# Shaping an antibody interface against a bacterial thiamine-binding domain protein

The target, a bacterial thiamine-binding protein domain-containing protein: MLVLFSTFPVDKGESLSSEVARVIQLIDDSGLNYQTTAMGTLIEGEWDQVMALVKQCHMALRQSSRRVYTRLTIDDREGAKDQLTGKVASIETRLGKGIRK

The starting antibody Fv: VH: EVQLQESGPSLVKPSQTLSLTCSVTGDSNTRGTYSWIRKFPGNKLEYMGYIFFDGLAVYHPSLKSRISITRDTSKNQYYLQLNSVTTEDTATYYCARRQNGYWGQGTSVTVSS VL: DIVLTQSPATLSVTPGDSVSLSCRASQSVSNFLHWYQQKSHESPRLLIKYASKLLSGIPSRFSGSGSGTDFTLSINSVETEDFGMYFCQQALYTPRTFGGGTKLEIK

Co-folded model of the target and the binder:
Amino acid sequence: MLVLFSTFPVDKGESLSSEVARVIQLIDDSGLNYQTTAMGTLIEGEWDQVMALVKQCHMALRQSSRRVYTRLTIDDREGAKDQLTGKVASIETRLGKGIRK
Amino acid sequence: EVQLQESGPSLVKPSQTLSLTCSVTGDSNTRGTYSWIRKFPGNKLEYMGYIFFDGLAVYHPSLKSRISITRDTSKNQYYLQLNSVTTEDTATYYCARRQNGYWGQGTSVTVSS
Amino acid sequence: DIVLTQSPATLSVTPGDSVSLSCRASQSVSNFLHWYQQKSHESPRLLIKYASKLLSGIPSRFSGSGSGTDFTLSINSVETEDFGMYFCQQALYTPRTFGGGTKLEIK
């Protein structure tokens, strides 16, 4: 299962760097494959793994914020594995060169 | 190699505040997350809480009213403060790097009058 | 909080025996279950992460299996240095919690 995940407090100003770093630290600690992008973090894992991680991240922000906004986009395809590496490699093969990540 | 060492008093009187220090050496990752865990007599382990690199701490709900975990990044030290201790807080206290499971040697604390 | 129930509480064996230690979670923790060993007068030592991933430097006689609620630590041909306490830890939900431990002792 591949998930695009973003979560952030909505009761803070525009300076969210510490909050984003906390969330990334929790994702890194989970041991799941992930890739941070400008639009959020791509996470690969099983349903229960990803949903528990999402809860951890959301609730960590709720300790310091009254309101937290969380978005999930889920691509759940039977039998799919290594989608993060495979998707990037497929694009690089079609372009005939490495892409900037 | 990451090394962690707990230090503080070995004896604390009931109703006082327990204060412990975790000194960390050899950690090239300055954005680590550190935990405090205690082991009671009878081998029961309790995960007390942890602290992010930016100073936000997350606590076990049962301790939330009397625990404080803080840090000093310039000294690479992490602190545990537990208020209003009782004899039930007698335990060996460990600090640990949360990401890779390295634990300190532990420090034994007895709460007794 | 997630309760982890370890069984048996004590397991008495002779060196050379093969053993299995059980850890059962009160709800699914997926594969976010770790195994620690603690010998007398030592700090806990992480043996296995994520149910089955053996850490570098840990003897291959150790293995882990399971997912969801039921987990097993297996030791194939116990050696004298293996005696001590074994704890499981769930790392999926906050707070992280530990099992009550299994004491592996010489018969």

The site was largely helical, spanning target residues Ser18 to Gly31 and Asp48 to Gln63. Initially, VH faced Arg22, Leu26 and Asp29, while VL faced Ser30, Gln49 and Ala52.

Binder residues are prefixed VH or VL, and unprefixed residues belong to the target. Numbering runs sequentially along each chain. All structures and effects on binding were computed rather than measured. Each variant was compared with the baseline, the best design up to that point.

## 1. VH Arg31 to Ser

VH Arg31, in CDR-H1, had no stable contact with the target. The variant's affinity was estimated to be close to that of the baseline, which was kept. Serine only grazed Gln25, suggesting that neither side chain contributed much.

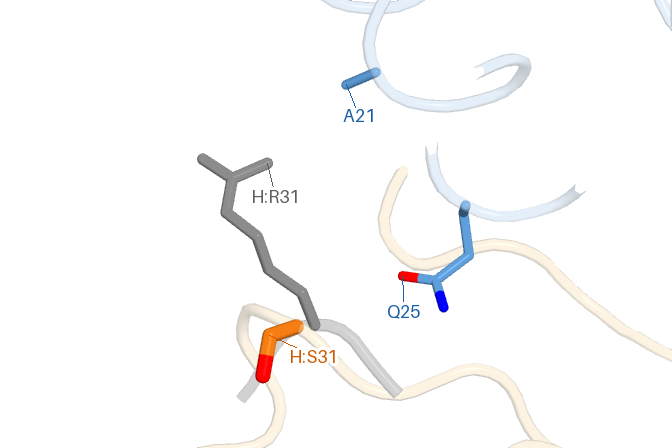
VH Arg31 to Ser near Ala21 and Gln25, with the old side chain gray, the new one orange and target residues blue. Only one of the repeated predictions is pictured each time, with dashes for its possible hydrogen bonds; the text follows the consensus of the predictions, so the two can differ.

## 2. VH Phe52 to Leu, VH Leu56 to Asn, VL Ser28 to Leu

In CDR-H2, VH Phe52 lay against Arg22 and Leu26, and VH Leu56 against Arg22. VL Ser28, in CDR-L1, brushed Asp48. The replacements were predicted to make a looser binder and were dropped. No reliable pose emerged, so reduced nonpolar packing around Arg22 was only a possible cause.

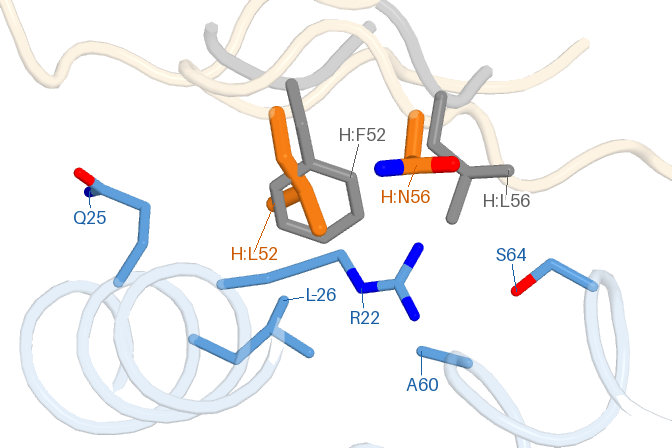
VH Phe52 to Leu and VH Leu56 to Asn, with Arg22, Leu26 and Ala60.

## 3. VH Arg31 to Thr, VH Phe52 to Val, VL Tyr93 to Arg

VH Arg31 lacked a steady partner, VH Phe52 covered Arg22 and Leu26, and VL Tyr93 in CDR-L3 skimmed Ala52 and Gln56. Modelling estimated that the combination diminished binding, and the baseline stood. The pose was again uncertain. Losing the VH Phe52 ring, as in variant 2, was a plausible but unisolated cause.

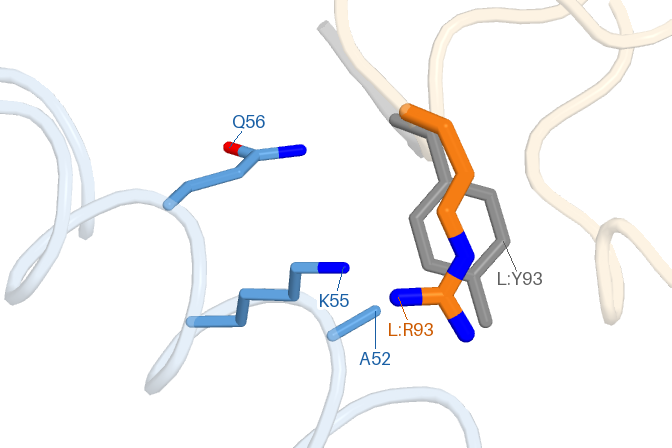
VL Tyr93 to Arg, overlaid on the earlier pose beside Ala52, Lys55 and Gln56.

## 4. VH Thr33 to Leu, VL Ser30 to Ala

VH Thr33 in CDR-H1 scarcely reached Gln25 and Asp29, while VL Ser30 in CDR-L1 hydrogen-bonded to Gln49. In the predictions, the pair appeared to boost binding, and it became the baseline.

Leucine packed against Gln25 and Asp29, and alanine against Asp48. VH Phe53 gained contacts with Arg22 and Gln25, and VL Arg96 formed a salt bridge with Asp29. The larger leucine may have filled a gap, although neither replacement was tested alone.

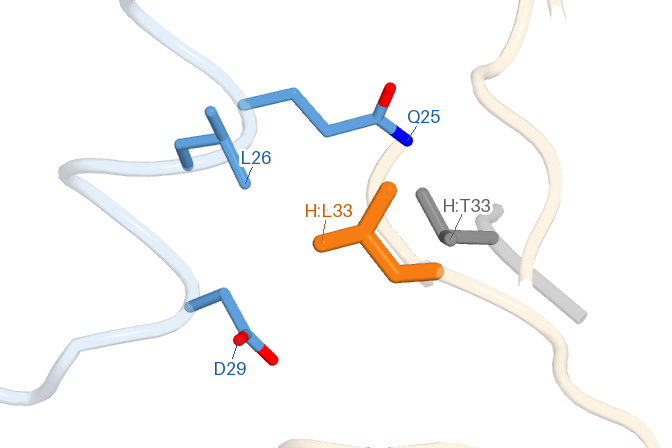
VH Thr33 to Leu, with Gln25, Leu26 and Asp29.

## 5. VH Gly32 to Thr

VH Gly32 in CDR-H1 hydrogen-bonded to Gln25 through its backbone. Predicted binding stayed put, as did the baseline. Threonine kept that bond, which needs no particular side chain. Added contacts from VL Tyr50 to Asp29 and Gly31 brought no evident benefit.

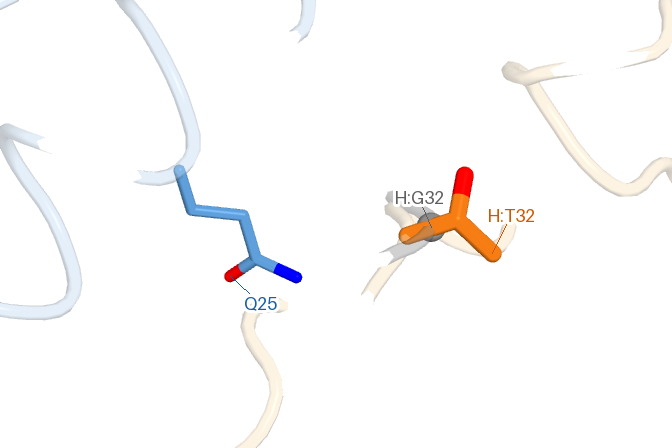
VH Gly32 to Thr beside Gln25.

## 6. VL Asn31 to Thr, VL Phe32 to Asn

Both CDR-L1 residues rested on Gln49, and VL Phe32 also met Ala52. The variant's affinity was estimated to be higher than the baseline's, so both replacements were carried forward.

Threonine hardly touched Gln49, but the new asparagine hydrogen-bonded to it. A glutamine amide may suit a polar partner better than a ring. However, VH Asp54 also gained a hydrogen bond to Ser18, and contacts with Arg22 and Gln56 were lost elsewhere, leaving the cause uncertain.

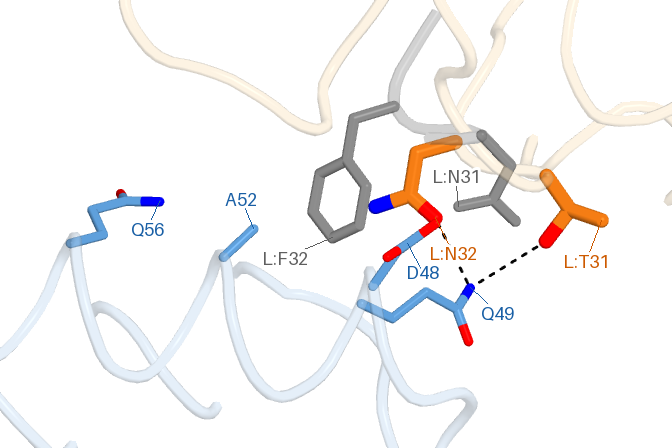
VL Asn31 to Thr and VL Phe32 to Asn, with Gln49 and Ala52.

## 7. VH Arg31 to Thr, VH Val58 to Glu

VH Arg31 now made a backbone hydrogen bond to Gln25, and VH Val58 in CDR-H2 grazed Gln63. The binder was predicted to be neither tighter nor looser, and neither replacement was kept. Glutamate hydrogen-bonded to Gln63, but the bonds from VH positions 31, 54 and 57 disappeared, perhaps cancelling the gain.

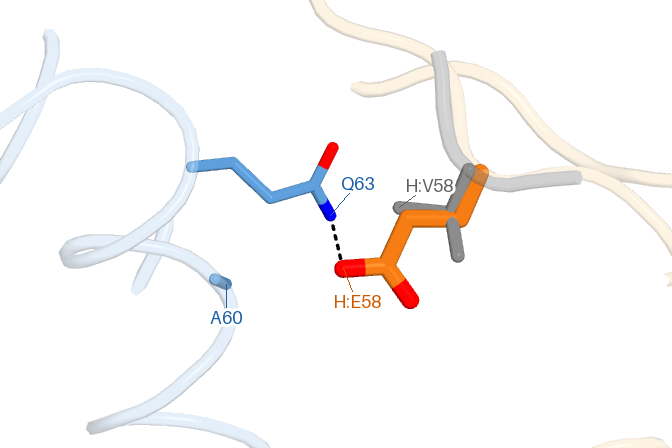
VH Val58 to Glu, with Ala60 and Gln63.

## 8. VH Asn29 to Ile, VH Gly32 to Ala, VH Gln99 to Arg

In CDR-H1, VH Asn29 had no steady contact and VH Gly32 now only brushed Gln25. VH Gln99 in CDR-H3 lay against Asp29. Modelling estimated that the trio boosted binding, making it the new baseline.

Isoleucine found no partner, while the backbones of VH Ala32 and VH Thr30 bonded to Gln25 in place of VH Arg31. The new arginine lightly touched Asp28 and Asp29. Charge attraction or a resettled loop could have explained the gain.

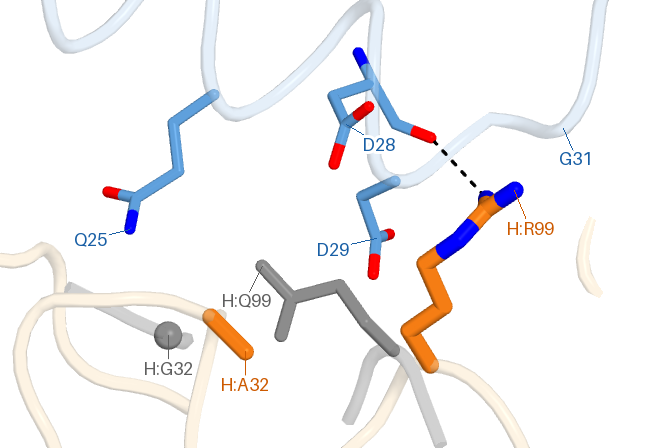
VH Gln99 to Arg and VH Gly32 to Ala, with Gln25, Asp28 and Asp29.

## 9. VH Tyr50 to Arg

VH Tyr50 in CDR-H2 packed against Leu26. In the predictions, the replacement appeared to compromise binding severely, and it was discarded. Arginine made only glancing contact with Leu26 and Gln56. A flexible, charged side chain was probably a poor substitute for a ring beside nonpolar leucine.

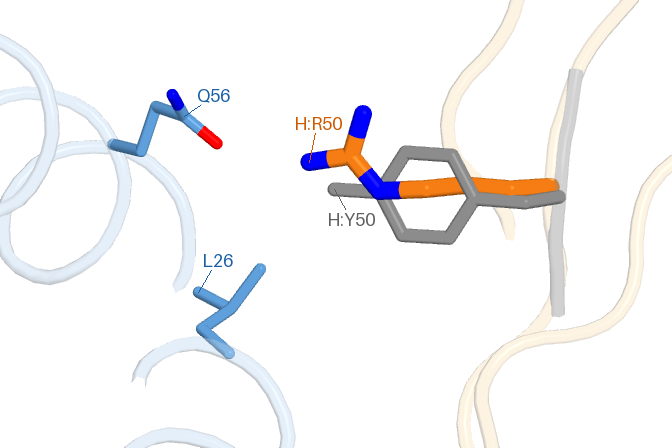
VH Tyr50 to Arg, with Leu26 and Gln56.

## 10. VH Leu56 to Ile

VH Leu56 rested on Arg22. Predicted binding went up, and isoleucine joined the baseline. It rested on Arg22 too, so the contacts did not explain the gain. Branching closer to the backbone may have improved the fit.

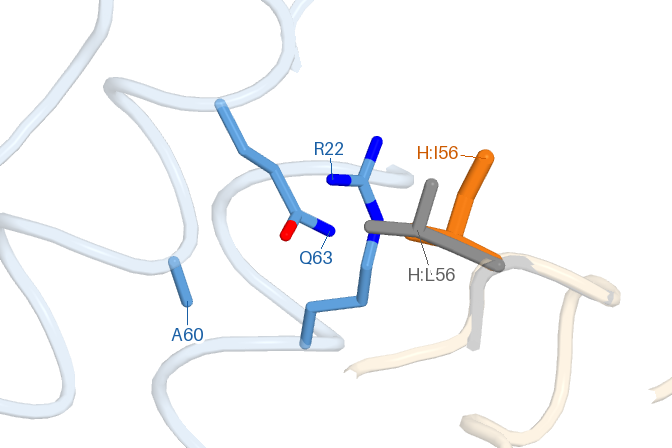
VH Leu56 to Ile, with Arg22, Ala60 and Gln63.

## 11. VH Arg31 to Ser, VL Ala30 to His, VL Tyr50 to Gln

VH Arg31 skimmed Gln25, VL Ala30 skimmed Gln49, and VL Tyr50 in CDR-L2 hydrogen-bonded to the backbone of target Ser30. Affinity was estimated to be close to that of the baseline, which remained. Histidine packed against Glu46, Asp48 and Gln49, while glutamine lost the backbone bond, possibly an even trade.

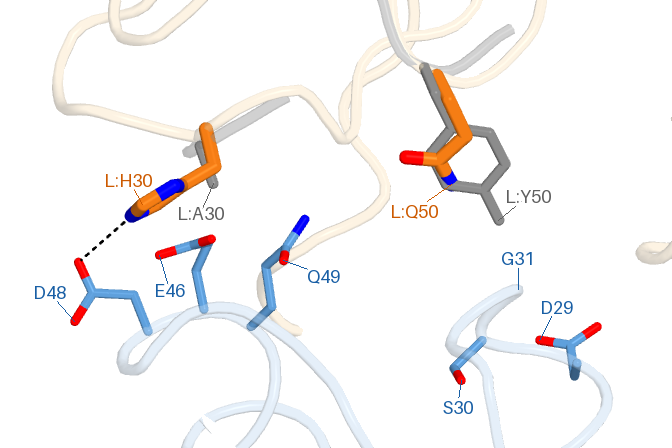
VL Ala30 to His and VL Tyr50 to Gln, with target Ser30, Glu46, Asp48 and Gln49.

## 12. VH Tyr50 to Lys, VL Ser28 to Asn

VH Tyr50 covered Leu26, and VL Ser28 just reached Asp48. The pair was predicted to make a looser binder and was set aside. Lysine only grazed Leu26 and Gln56, asparagine had no stable partner, and contacts with Ala52, Ala60 and Gln63 fell away elsewhere. Given variant 9, losing the tyrosine was the likelier cause.

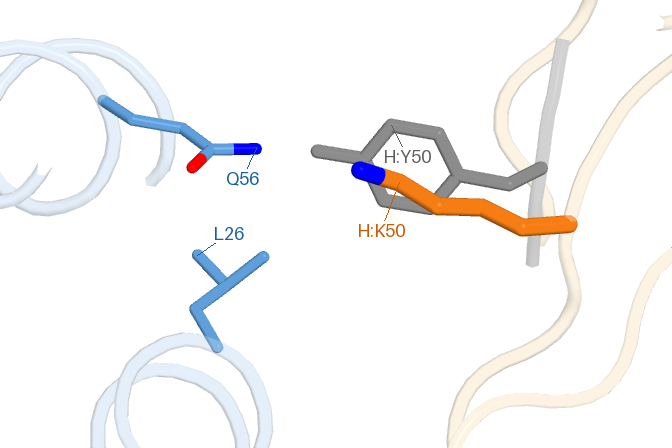
VH Tyr50 to Lys, with Leu26 and Gln56.

## 13. VH Tyr50 to Ser, VL Tyr93 to Ile

These tyrosines lay against Leu26 and Ala52, respectively. Modelling estimated that replacing them diminished binding, so both stayed. Neither new residue held a contact, and VL Asn32 lost its bond to Gln49. Missing aromatic packing could account for all the results at VH position 50, though the VL replacement may have contributed here.

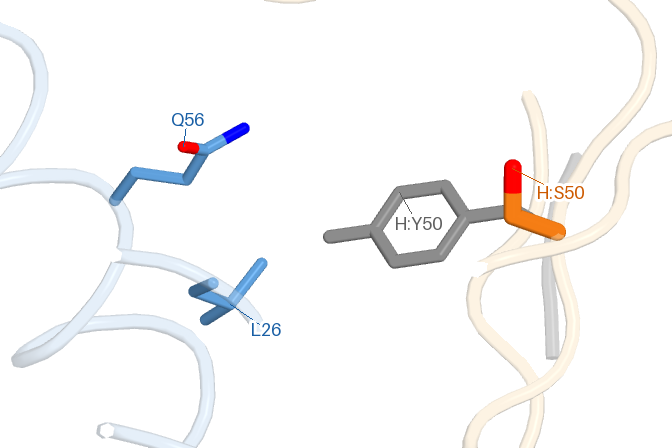
VH Tyr50 to Ser, with Leu26 and Gln56.

## 14. VH Phe53 to Leu

VH Phe53 in CDR-H2 spanned Ser18, Ala21, Arg22 and Gln25, with a backbone hydrogen bond to the last. In the predictions, the replacement appeared neutral, and it was not adopted. Leucine preserved everything except the Ser18 contact, suggesting that nonpolar bulk sufficed here.

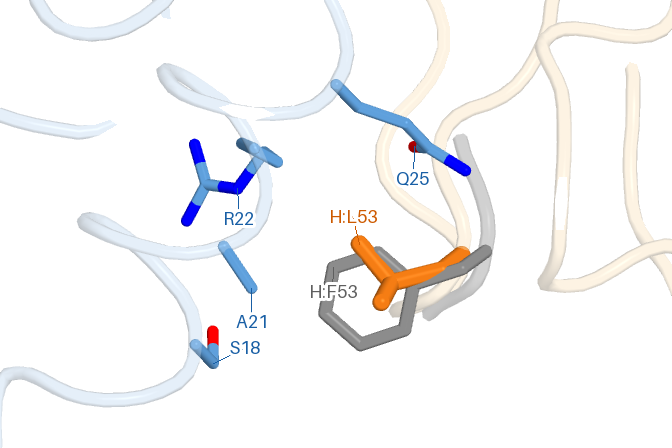
VH Phe53 to Leu, with Ser18, Ala21, Arg22 and Gln25.

## 15. VH Leu33 to Met, VL Leu92 to Asp, VL Arg96 to Gln

VH Leu33 touched Gln25 and Asp29. In CDR-L3, VL Leu92 sat against Asp48, Gln49 and Ala52, and VL Arg96 paired with Asp29. Predicted binding went down, and the baseline was retained.

Methionine kept the packing and added Leu26, but aspartate only brushed Ala52 and Gln56, and glutamine lost the salt bridge. Those VL losses, with a negative charge introduced near Asp48, seemed the likeliest explanation.

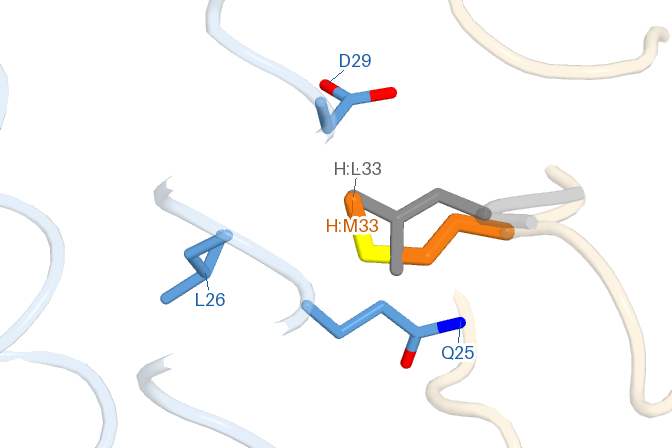
VH Leu33 to Met, with Gln25, Leu26 and Asp29.

## 16. VH Arg31 to Ser, VL Leu55 to Met, VL Pro95 to Ile

VH Arg31 grazed Gln25, while VL Leu55 in CDR-L2 and VL Pro95 in CDR-L3 had no steady contacts. Affinity was estimated to be near that of the baseline, which stood. The new residues also stayed peripheral. VH Arg99 gained contacts with Asp28 and Asp29, perhaps offsetting losses in CDR-H2, including the packing of VH Tyr50 against Leu26.

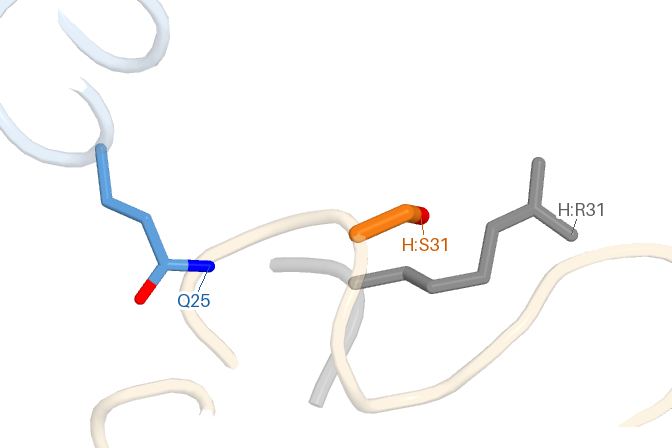
VH Arg31 to Ser beside Gln25.

## 17. VH Phe52 to Leu, VL Leu92 to Arg

VH Phe52 contacted Arg22, Gln25, Leu26 and Ala60, while VL Leu92 met Asp48, Gln49 and Ala52. The pair was predicted to make a far looser binder and was rejected. The antibody took a different pose, with the new leucine on Ala21 and arginine lacking a stable partner. Disturbing packing on both chains probably unseated it.

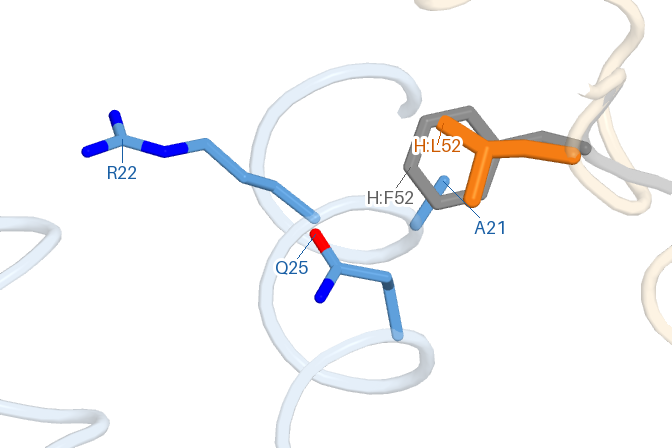
VH Phe52 to Leu near Ala21, Arg22 and Gln25, with the old binder overlaid on the new pose.

## The final design and what the target favored

Variant 10 was the best overall, with predicted binding far better than that of the starting antibody. It carried VH Ile29, VH Ala32, VH Leu33, VH Ile56, VH Arg99, VL Ala30, VL Thr31 and VL Asn32.

Its sequence: VH: EVQLQESGPSLVKPSQTLSLTCSVTGDSITRALYSWIRKFPGNKLEYMGYIFFDGIAVYHPSLKSRISITRDTSKNQYYLQLNSVTTEDTATYYCARRRNGYWGQGTSVTVSS VL: DIVLTQSPATLSVTPGDSVSLSCRASQSVATNLHWYQQKSHESPRLLIKYASKLLSGIPSRFSGSGSGTDFTLSINSVETEDFGMYFCQQALYTPRTFGGGTKLEIK

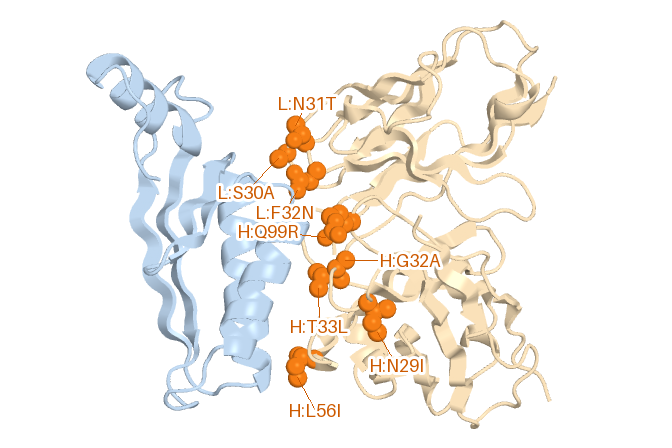
The final complex, with the target pale blue, the binder pale orange and side chains differing from the start as orange spheres.

The final interface was modelled with confidence. The predictions favored nonpolar packing along the helix bearing Arg22, Gln25 and Leu26: aromatic rings at VH Tyr50 and probably VH Phe52, isoleucine at VH position 56, and phenylalanine or leucine at VH position 53. VH Leu33 extended this patch, while VL Leu92 and VL Tyr93 covered Ala52.

Around that core, they favored complementary charges and hydrogen bonds. In the final model, VH Arg98 and VL Arg96 formed salt bridges with Asp29, VH Arg99 with Asp28, and VH Asp54 with Arg22. The small polar residues VL Thr31 and VL Asn32 both bonded to Gln49. None of these polar pairings was tested alone.

VH position 31 tolerated change. The predictions argued most clearly against trading VH Tyr50 for a charged or small residue. On evidence from combined replacements, they also disfavored shrinking VH Phe52, placing a charge at VL position 92, replacing VL Tyr93 or removing the VL Arg96 salt bridge.